# Side-chain swaps in a nanobody directed at a Fido domain-containing protein

The target was a Fido domain-containing protein from Bacillales.

Target sequence: MKKLSKELAFVINQRMIADYSPGEMVGVKEMGLLESAIERPFQTMFGDPLYPNVFDKATALFESIAKNHVFFNGNKRTALGCVMYFLYINDQKCVLPADVAADLVVDFVTKKKSFADVVELLKKNSVYVGN

Starting nanobody, numbered sequentially along the chain: QWQLVESGGGLVQAGGSLRLSCTASGRISSDIVMGWYRQTAGNEREWVAYITFRDSTLYADSVKGRFTISRDNAKNTVYLQMNSLKPEDTAVYYCAAYNVDNFFIITPKNADSWGQGTPVTVSS

This is the structural model for those sequences.
């Protein structure tokens, strides 16, 4: 499986600011938090993956960016964008209605949705697009 | 571009049921996202339900448990079964279809096709 690059995460943040909150400062506030978020999906314990499938990995990435101040602005929207691109570079096309995507972020941060609920939502709304 | 035609709207008493149909010109594949919106005078279109990949379904909170979206690909038709109707469900109902190749987030602006709408009136 492919990792999301720091460069792609920055471009996603730039795009989210341009599209949804123009005028806010773009960029990575805490590079260590970004690096940690990118690596988290691939962590192991005793040789076993902590996040075994692509949707578990995507949810771990989402959680790390959405709940931390990785970027100066747009962390929640950037977390969604990073999830969608992470899934896509790993052969999964995920598409969500705007209202569902907005509720997902709020519900996860306020604990109305668990980690497993996010995994299931992403899985239900994805299709394999690989060779 | 699909051409979409809604039907099945009408007048119904509160507590009643209606089944809306949306028939498309051309084949509806399981890769195409389709949905229902509704609109009251002076307001923006409100999403109601989507049917997504592999017939996965999503509903607005206001209709969960009362409305069911489904698809019959042999008939090129998407349905909205509306049960336990309330006066608040009174609106013009629109069908929409999406080719999602170029985006991840579905909005009214990126619909490929809209139907002309079918009015639903729920009386007290």
């Amino acid at each position: 499986m492919k990792k999301l690059s720091k460069e792609l995460a920055f471009v996603i943040n730039q795009r989210m600011i341009a599209d949804y909150s123009p005028g806010e400062m773009v960029g990575v506030k805490e590079m260590g938090l970004l690096e940690s978020a990118i690596e988290r999906p691939f962590q192991t314990m005793f040789g076993d993956p902590l996040y075994p499938n692509v949707f578990d990995k995507a949810t771990a990435l989402f959680e790390s960016i959405a709940k931390n101040h990785v970027f100066f602005n747009g962390n929640k929207r950037t977390a969604l964008g990073c999830v969608m691109y992470f899934l896509y570079i790993n052969d999964q096309k995920c598409v969500l209605p705007a209202d569902v995507a907005a509720d997902l972020v709020v519900d996860f941060v306020t604990k109305k949705k668990s980690f497993a609920d996010v995994v299931e939502l992403l899985k239900k709304n994805s299709v394999y697009v690989g060779n | 571009q699909w051409q979409l035609v809604e039907s099945g709207g009408g007048l119904v008493q509160a507590g009643g049921s209606l089944r809306l149909s949306c028939t498309a010109s051309g084949r509806i594949s399981s890769d195409i996202v389709m949905g229902w919106y509704r609109q009251t005078a002076g307001n923006e279109r409100e999403w109601v339900a989507y049917i997504t990949f592999r017939d996965s379904t999503l509903y607005a909170d206001s209709v969960k448990g009362r409305f069911t979206i489904s698809r019959d690909n042999a008939k090129n038709t998407v349905y909205l079964q509306m049960n336990s109707l309330k006066p608040e469900d009174t609106a013009v109902y629109y069908c929409a279809a999406y080719n999602v190749d170029n985006f991840f987030i579905i909005t009214p602006k990126n619909a490929d096709s809209w139907g002309q709408g079918t009015p639903v009136t729920v009386s007290s």

All structures and outcomes were computed rather than measured, with each effect derived from a comparison of predicted interfaces.

1. Predicted engagement of the target by the Y50F/I106L variant intensified relative to the starting design, and it became the parent. In CDR2, Phe50 lay against target Pro97 as tyrosine had. In CDR3, Leu106 kept isoleucine's contacts with target Val95, Leu96 and Pro97 and its backbone hydrogen bonds with Leu96 and Ala98. Elsewhere, binder Phe53 reached target Lys93, binder Ile105 reached target Leu80, and binder Ser56 bonded to the backbone of target Lys124. The loops may have settled more closely, although neither swap could be credited alone.

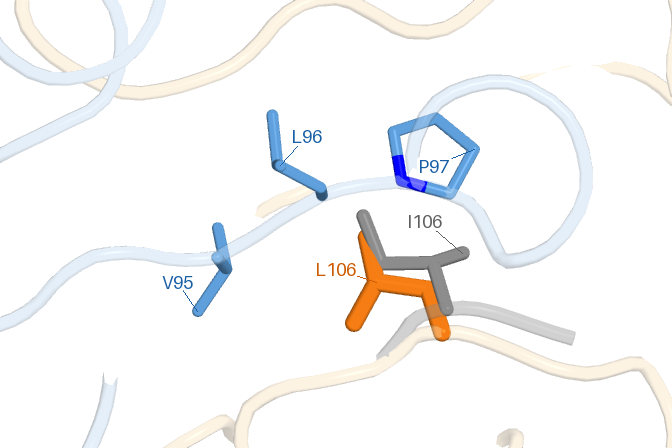
The I106L swap, with the old side chain in gray, the new one in orange, and target Val95, Leu96 and Pro97 in blue. The close-ups each come from a single predicted structure, whose polar contacts are dashed; the discussion ignores those that don't recur across predictions.

2. The F50Y/L58N variant was predicted to engage the target far less strongly than the parent did. Both original CDR2 residues had rested on target Pro97, with Leu58 also touching target Asn125, but the variant could not be placed reliably. Added polarity around the nonpolar proline ring was a possible cause, although the starting design had accommodated Tyr50.

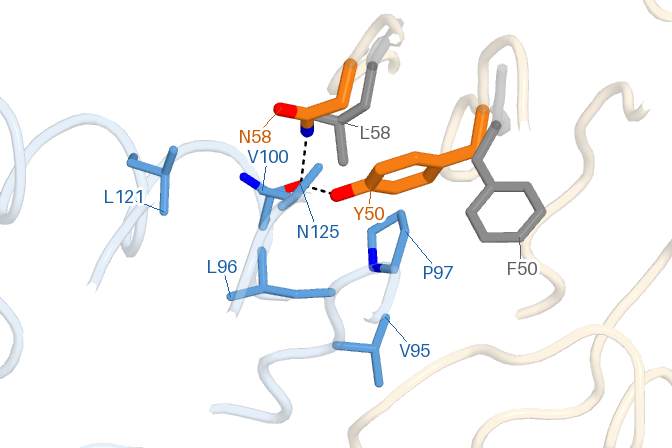
The F50Y/L58N swaps beside target Val95, Leu96, Pro97, Val100, Leu121 and Asn125.

3. With F50L in place, the binder was expected to bind better, and the swap was carried forward. Leu50 preserved the contact with target Pro97, while binder Ser56 gained packing against target Lys124 and binder Leu106 lost its own contact with the proline. An aromatic ring thus appeared unnecessary at position 50, where a smaller hydrophobic side chain may have fitted more easily.

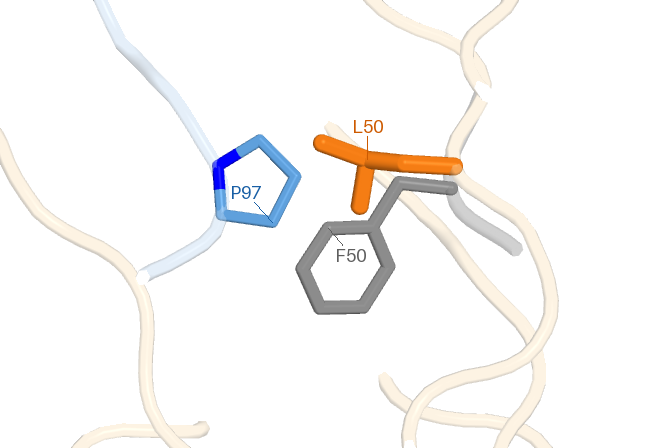
The F50L swap next to target Pro97.

4. With F53I, the modelled association deteriorated sharply. In the parent, Phe53 of CDR2 had spanned target Val95, Asn125, Ser126 and Val127, whereas isoleucine reached only Val127. The hydrogen bond from neighbouring binder Thr52 to target Asn125 also disappeared. Hydrophobicity alone seemed insufficient here, probably because a short, branched side chain could not cover the same surface as a flat ring.

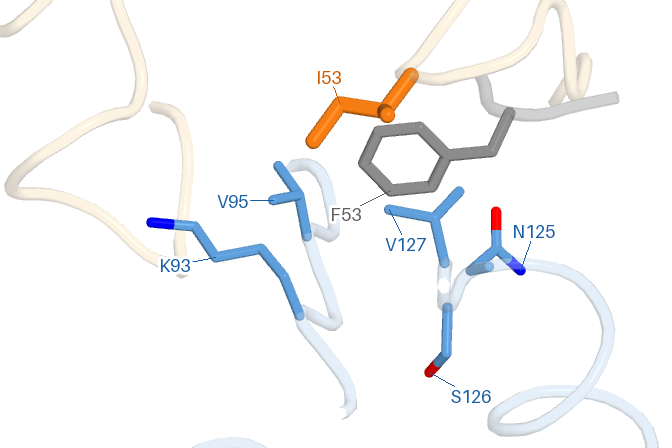
The F53I swap among target Lys93, Val95, Asn125, Ser126 and Val127.

5. As a result of T52L, predicted affinity decreased greatly. Leucine at this CDR2 position still touched target Asn125, but the hydrogen bond that threonine had made to it was gone, and binder Leu106 lost contact with target Val95. The result suggested that the asparagine was better served by a polar partner than by a hydrocarbon side chain.

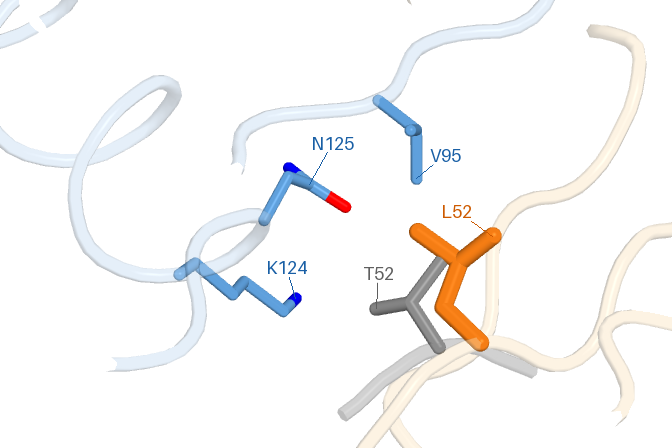
The T52L swap near target Val95, Lys124 and Asn125.

6. Computed engagement by the L50G/L106D variant waned severely, and no dependable binding geometry emerged. In the parent, Leu50 had covered target Pro97, while Leu106 had lain against target Val95 and Leu96. Glycine removed one hydrophobic side chain, and aspartate replaced the other with a charge that would be costly to bury. Either change could have undermined this nonpolar patch.

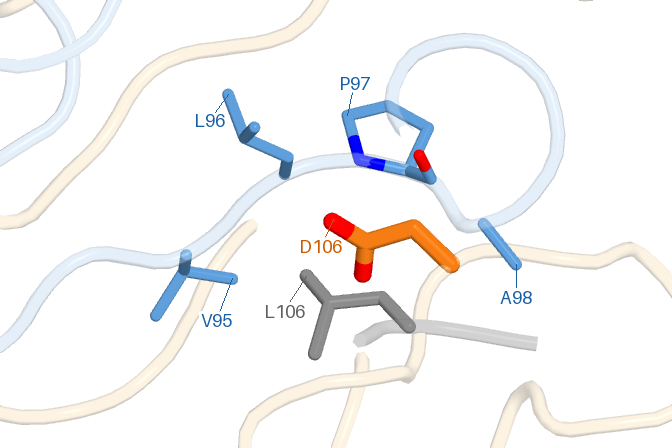
The L106D swap alongside target Val95, Leu96, Pro97 and Ala98.

7. The F53R/F104Y variant engaged the target much more weakly than the parent in the prediction, and its position was uncertain. Arginine put a flexible, charged chain where binder Phe53 had met target Val95 and Val127. In CDR3, tyrosine added a hydroxyl to a ring that had nestled among target Met84, Tyr85, Tyr88 and Lys93. The two effects could not be separated.

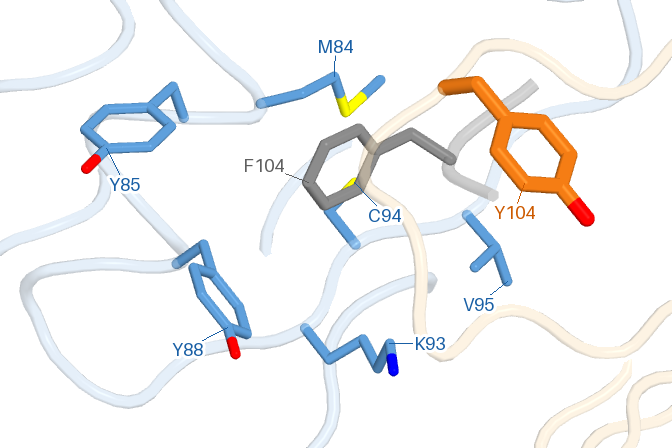
The F104Y swap with target Met84, Tyr85, Tyr88, Lys93, Cys94 and Val95.

8. With F53E/D101I in place, the binder was predicted to bind far worse, and the model settled on no trustworthy arrangement. Asp101 of CDR3 had only grazed target Lys93, whereas binder Phe53 had made broad contact. Exchanging that ring for a carboxylate was therefore the more obvious liability, although an effect of isoleucine on the shape of CDR3 remained possible.

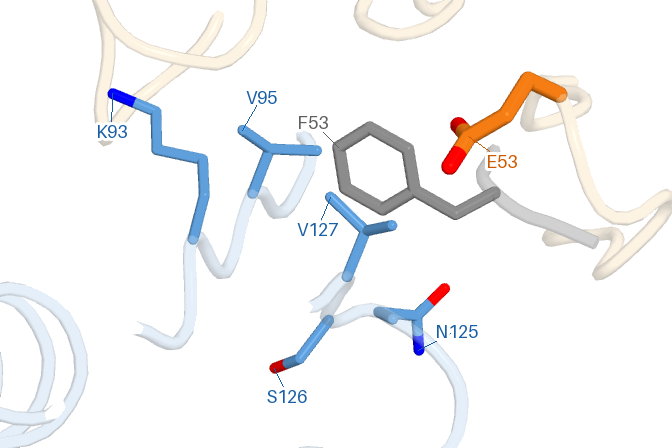
The F53E swap, superimposed on the parent's pose, with target Lys93, Val95, Asn125, Ser126 and Val127.

9. With S56Y/D101S, the computed association worsened substantially. Ser56 of CDR2 had touched target Lys124 and formed a hydrogen bond with Asn125, while tyrosine touched both residues without that bond. Binder position 101 stayed in marginal contact with target Lys93. The trade of a small hydrogen-bonding residue for a bulky ring may explain the decline, but it was not tested alone.

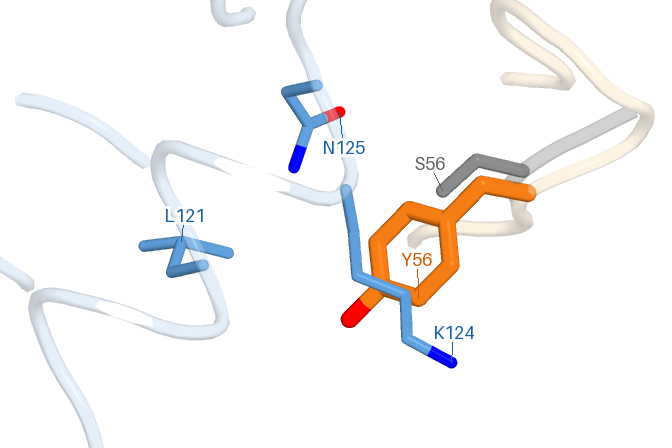
The S56Y swap beside target Leu121, Lys124 and Asn125.

10. As a result of F104V, modelled affinity fell steeply. Valine retained the backbone hydrogen bond with target Leu96 and added one with Cys94, but gave up the ring's packing against target Met84, Tyr85, Tyr88 and Lys93. Binder Phe103 also lost its backbone bond to target Lys93. New contacts, including binder Asn102 with target Tyr88 and binder Phe103 with target Met84, did not compensate, which implied that filling this site with a large side chain mattered more.

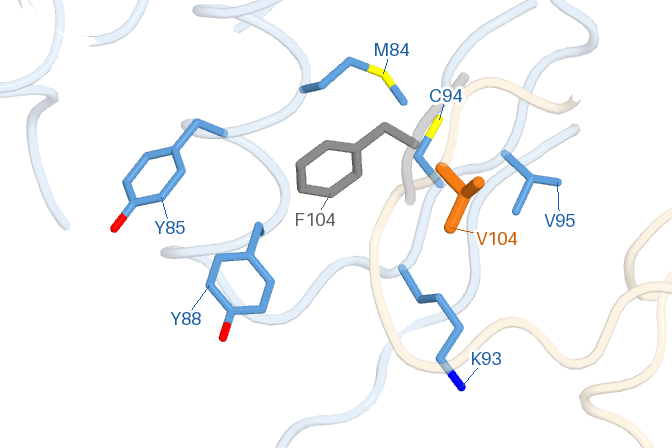
The F104V swap among target Met84, Tyr85, Tyr88, Lys93, Cys94 and Val95.

11. Predicted engagement by the I105L variant waned markedly. Ile105 of CDR3 had sat against target Leu80 and Ala98, whereas leucine merely brushed target Met84, Leu96, Ala98 and Ala101. Binder Trp47, Phe103 and Leu106 also lost interactions with target Asp99, Lys93 and Val95, respectively. Because the two side chains are isomers, the position of the branch probably governed how the loop was seated.

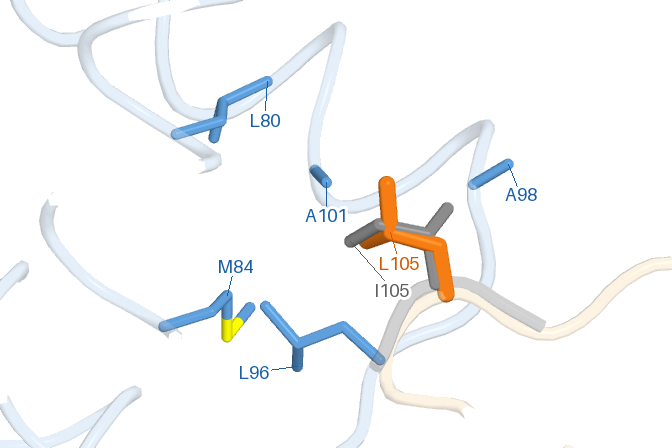
The I105L swap near target Leu80, Met84, Leu96, Ala98 and Ala101.

12. The F104Y/I105V variant was computed to engage the target far less strongly than the parent did. Binder Tyr104 only skimmed target Val95, having lost both phenylalanine's packing and the backbone bond with target Leu96. Binder Val105 kept contact with target Ala98 but no longer reached Leu80, and the bond from binder Phe103 to target Lys93 disappeared. The hydroxyl may have been hard to accommodate, although the shorter neighbour could also have contributed.

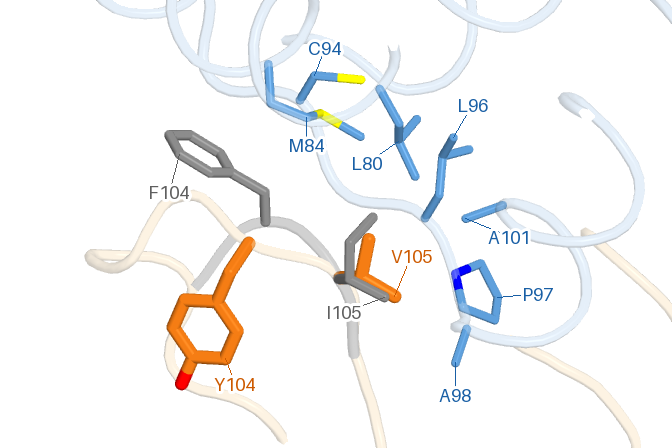
The F104Y/I105V swaps with target Leu80, Met84, Cys94, Leu96, Pro97, Ala98 and Ala101.

13. With L50Y/I105V in place, the binder was expected to bind much worse. The swaps restored a bulky ring where binder Leu50 had met target Pro97 and shortened the side chain that had touched target Leu80 and Ala98. No reliable complex was obtained, even though each substituted residue had appeared in a defined interface before, so contacts could not establish the cause.

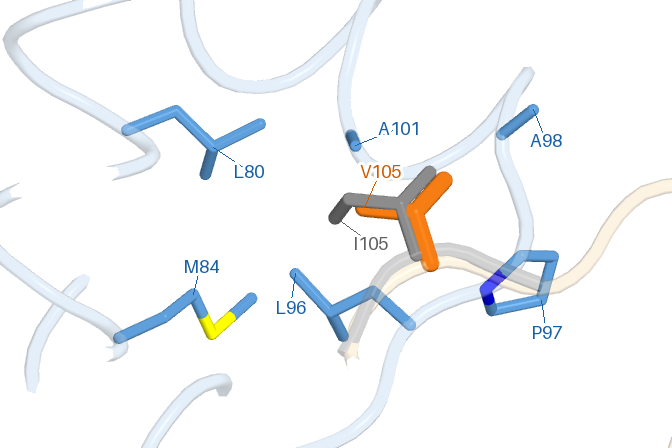
The I105V swap beside target Leu80, Met84, Leu96, Pro97, Ala98 and Ala101.

14. With I32T/T52H, the predicted association improved, and this variant became the parent. Binder His52 maintained a hydrogen bond to target Asn125 and added packing against it. Nearby, binder Arg54 gained a bond to the backbone of target Lys124, and the backbone of binder Thr57 bonded to the same lysine. Position 32 in CDR1 made no persistent target contact before or after. Histidine's combination of polarity and a flat surface offered the likelier explanation, but an indirect contribution from Thr32 could not be excluded.

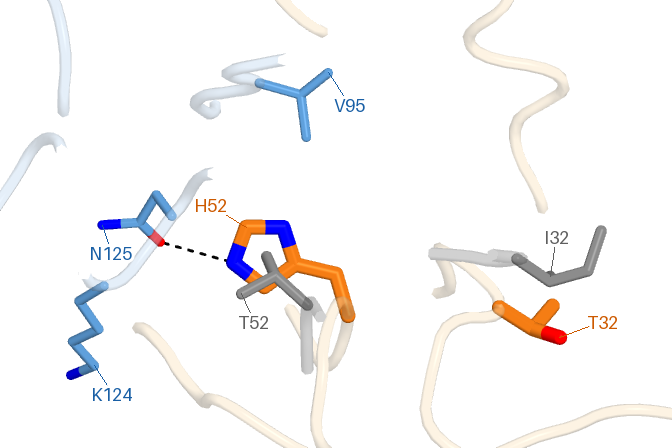
The I32T/T52H swaps, shown with target Val95, Lys124 and Asn125.

15. As a result of R54I/F103Y, computed affinity dropped sharply. Arg54 of CDR2 had formed hydrogen bonds with the backbone of target Lys124 and Ser126, whereas isoleucine, whose side chain has no donor, made no lasting contact. In CDR3, Tyr103 kept the backbone bond to target Lys93. The loss of arginine's bonds seemed the more probable cause, and a new bond from binder Ser56 to target Lys124 did not rescue the variant.

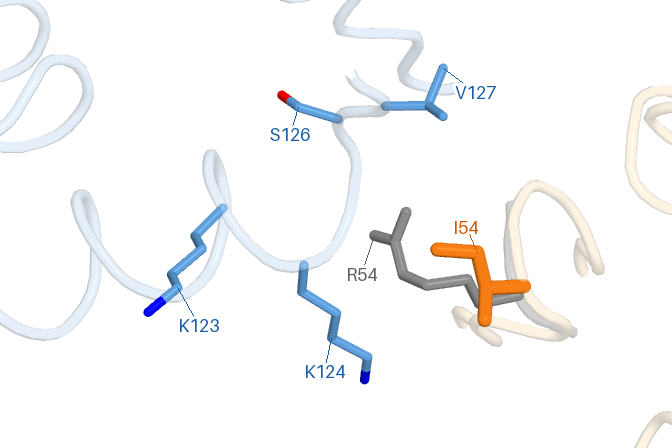
The R54I swap next to target Lys123, Lys124, Ser126 and Val127.

16. Modelled engagement by the F53L/F104Y variant weakened greatly, and its placement on the target was unresolved. Leucine removed the ring that had stretched from target Val95 to Val127, while tyrosine brought a polar group to the position facing target Met84, Tyr85 and Tyr88. Both swaps were chemically conservative, suggesting that at least one of these sites was highly selective.

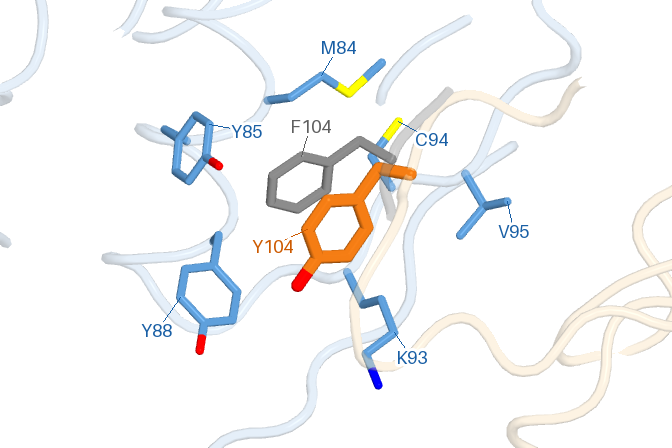
The F104Y swap alongside target Met84, Tyr85, Tyr88, Lys93, Cys94 and Val95.

17. The F53H variant was predicted to engage the target much less strongly than the parent did. Like isoleucine earlier, histidine retained contact with target Val127 but lost Val95, Asn125 and Ser126. Binder Arg54 also lost its bonds to the target backbone, and gains by binder Ser56 and Leu58 did not make up the deficit. Aromatic character alone thus appeared inadequate, perhaps because imidazole is smaller and more polar than a phenyl ring.

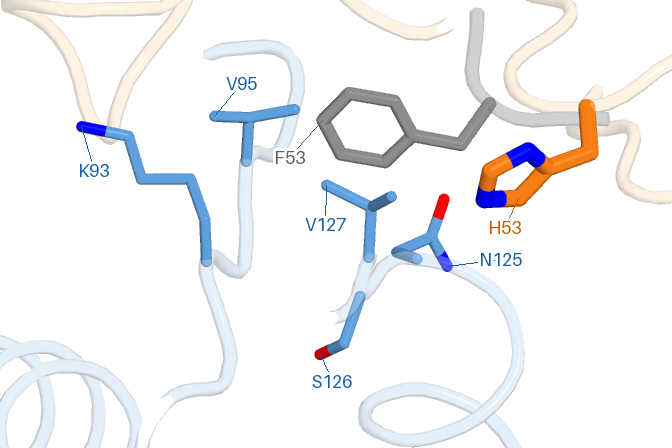
The F53H swap among target Lys93, Val95, Asn125, Ser126 and Val127.

18. With F53M/F104Y, the computed association deteriorated severely. Binder Met53 touched target Lys93 and Val127 but relinquished Val95, Asn125 and Ser126. Binder Tyr104 made only faint contact with target Cys94, Val95 and Leu96, without the former packing or backbone bond. Binder Arg54, Val100 and Phe103 also lost interactions, although Phe103 and Ile105 found new ones. Both phenylalanine sites were disturbed, so neither swap could be blamed alone.

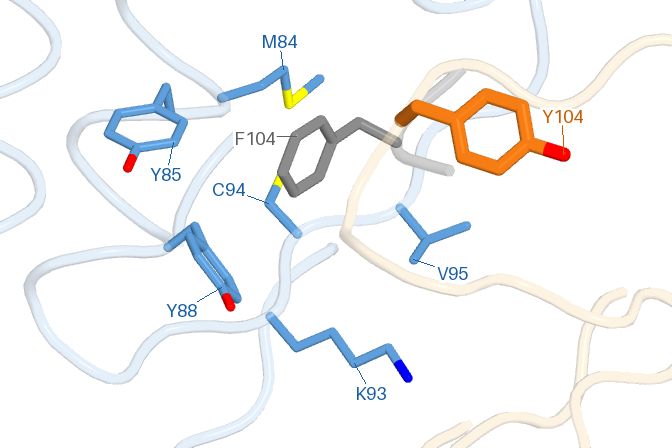
The F104Y swap near target Met84, Tyr85, Tyr88, Lys93, Cys94 and Val95.

The best design overall was variant 14, which carried I32T/Y50L/T52H/I106L relative to the start. It was predicted to bind far better than the starting nanobody, and its interface was modelled with confidence.

Final sequence: QWQLVESGGGLVQAGGSLRLSCTASGRISSDTVMGWYRQTAGNEREWVALIHFRDSTLYADSVKGRFTISRDNAKNTVYLQMNSLKPEDTAVYYCAAYNVDNFFILTPKNADSWGQGTPVTVSS

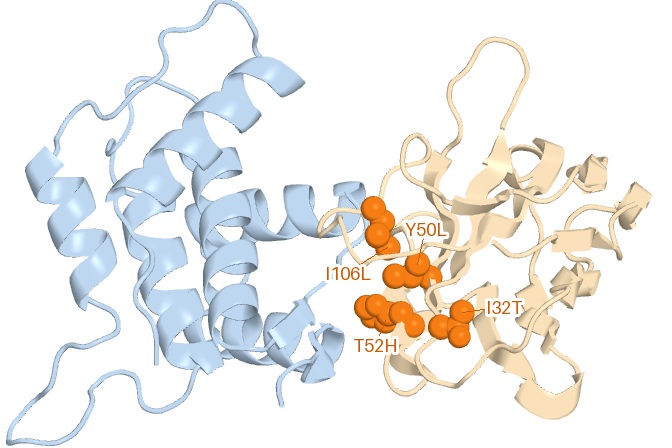
The final complex, with the target in pale blue, the binder in pale orange, and side chains that differ from the start as orange spheres.

Taken together, the predictions favored a binder that held the target's Lys93 to Ala98 segment through CDR3 backbone hydrogen bonds and met its Lys124 to Val127 segment with CDR2. Two binder phenylalanines appeared to anchor this arrangement: Phe53 across target Val95, Asn125, Ser126 and Val127, and Phe104 against target Met84, Tyr85, Tyr88 and Lys93. Around them, the preferred binder residues were aliphatic, with Leu50 and Leu58 on target Pro97, Ile105 on target Ala98, and Leu106 on target Val95 and Leu96. Of these four positions, only 50 and 105 were tested singly.

Along target Lys124 to Ser126, the predictions favored hydrogen-bonding partners, namely binder His52, Arg54 and Ser56, although the evidence for these particular residues came largely from paired swaps. They disfavored every replacement tried for binder Phe53, a small side chain at 104, leucine at 52 or 105, and every combination containing Tyr104. Variants that brought asparagine or aspartate to the nonpolar patch around target Pro97 also fared poorly. The predicted gains came from modest adjustments that left both phenylalanines and the backbone pairing intact.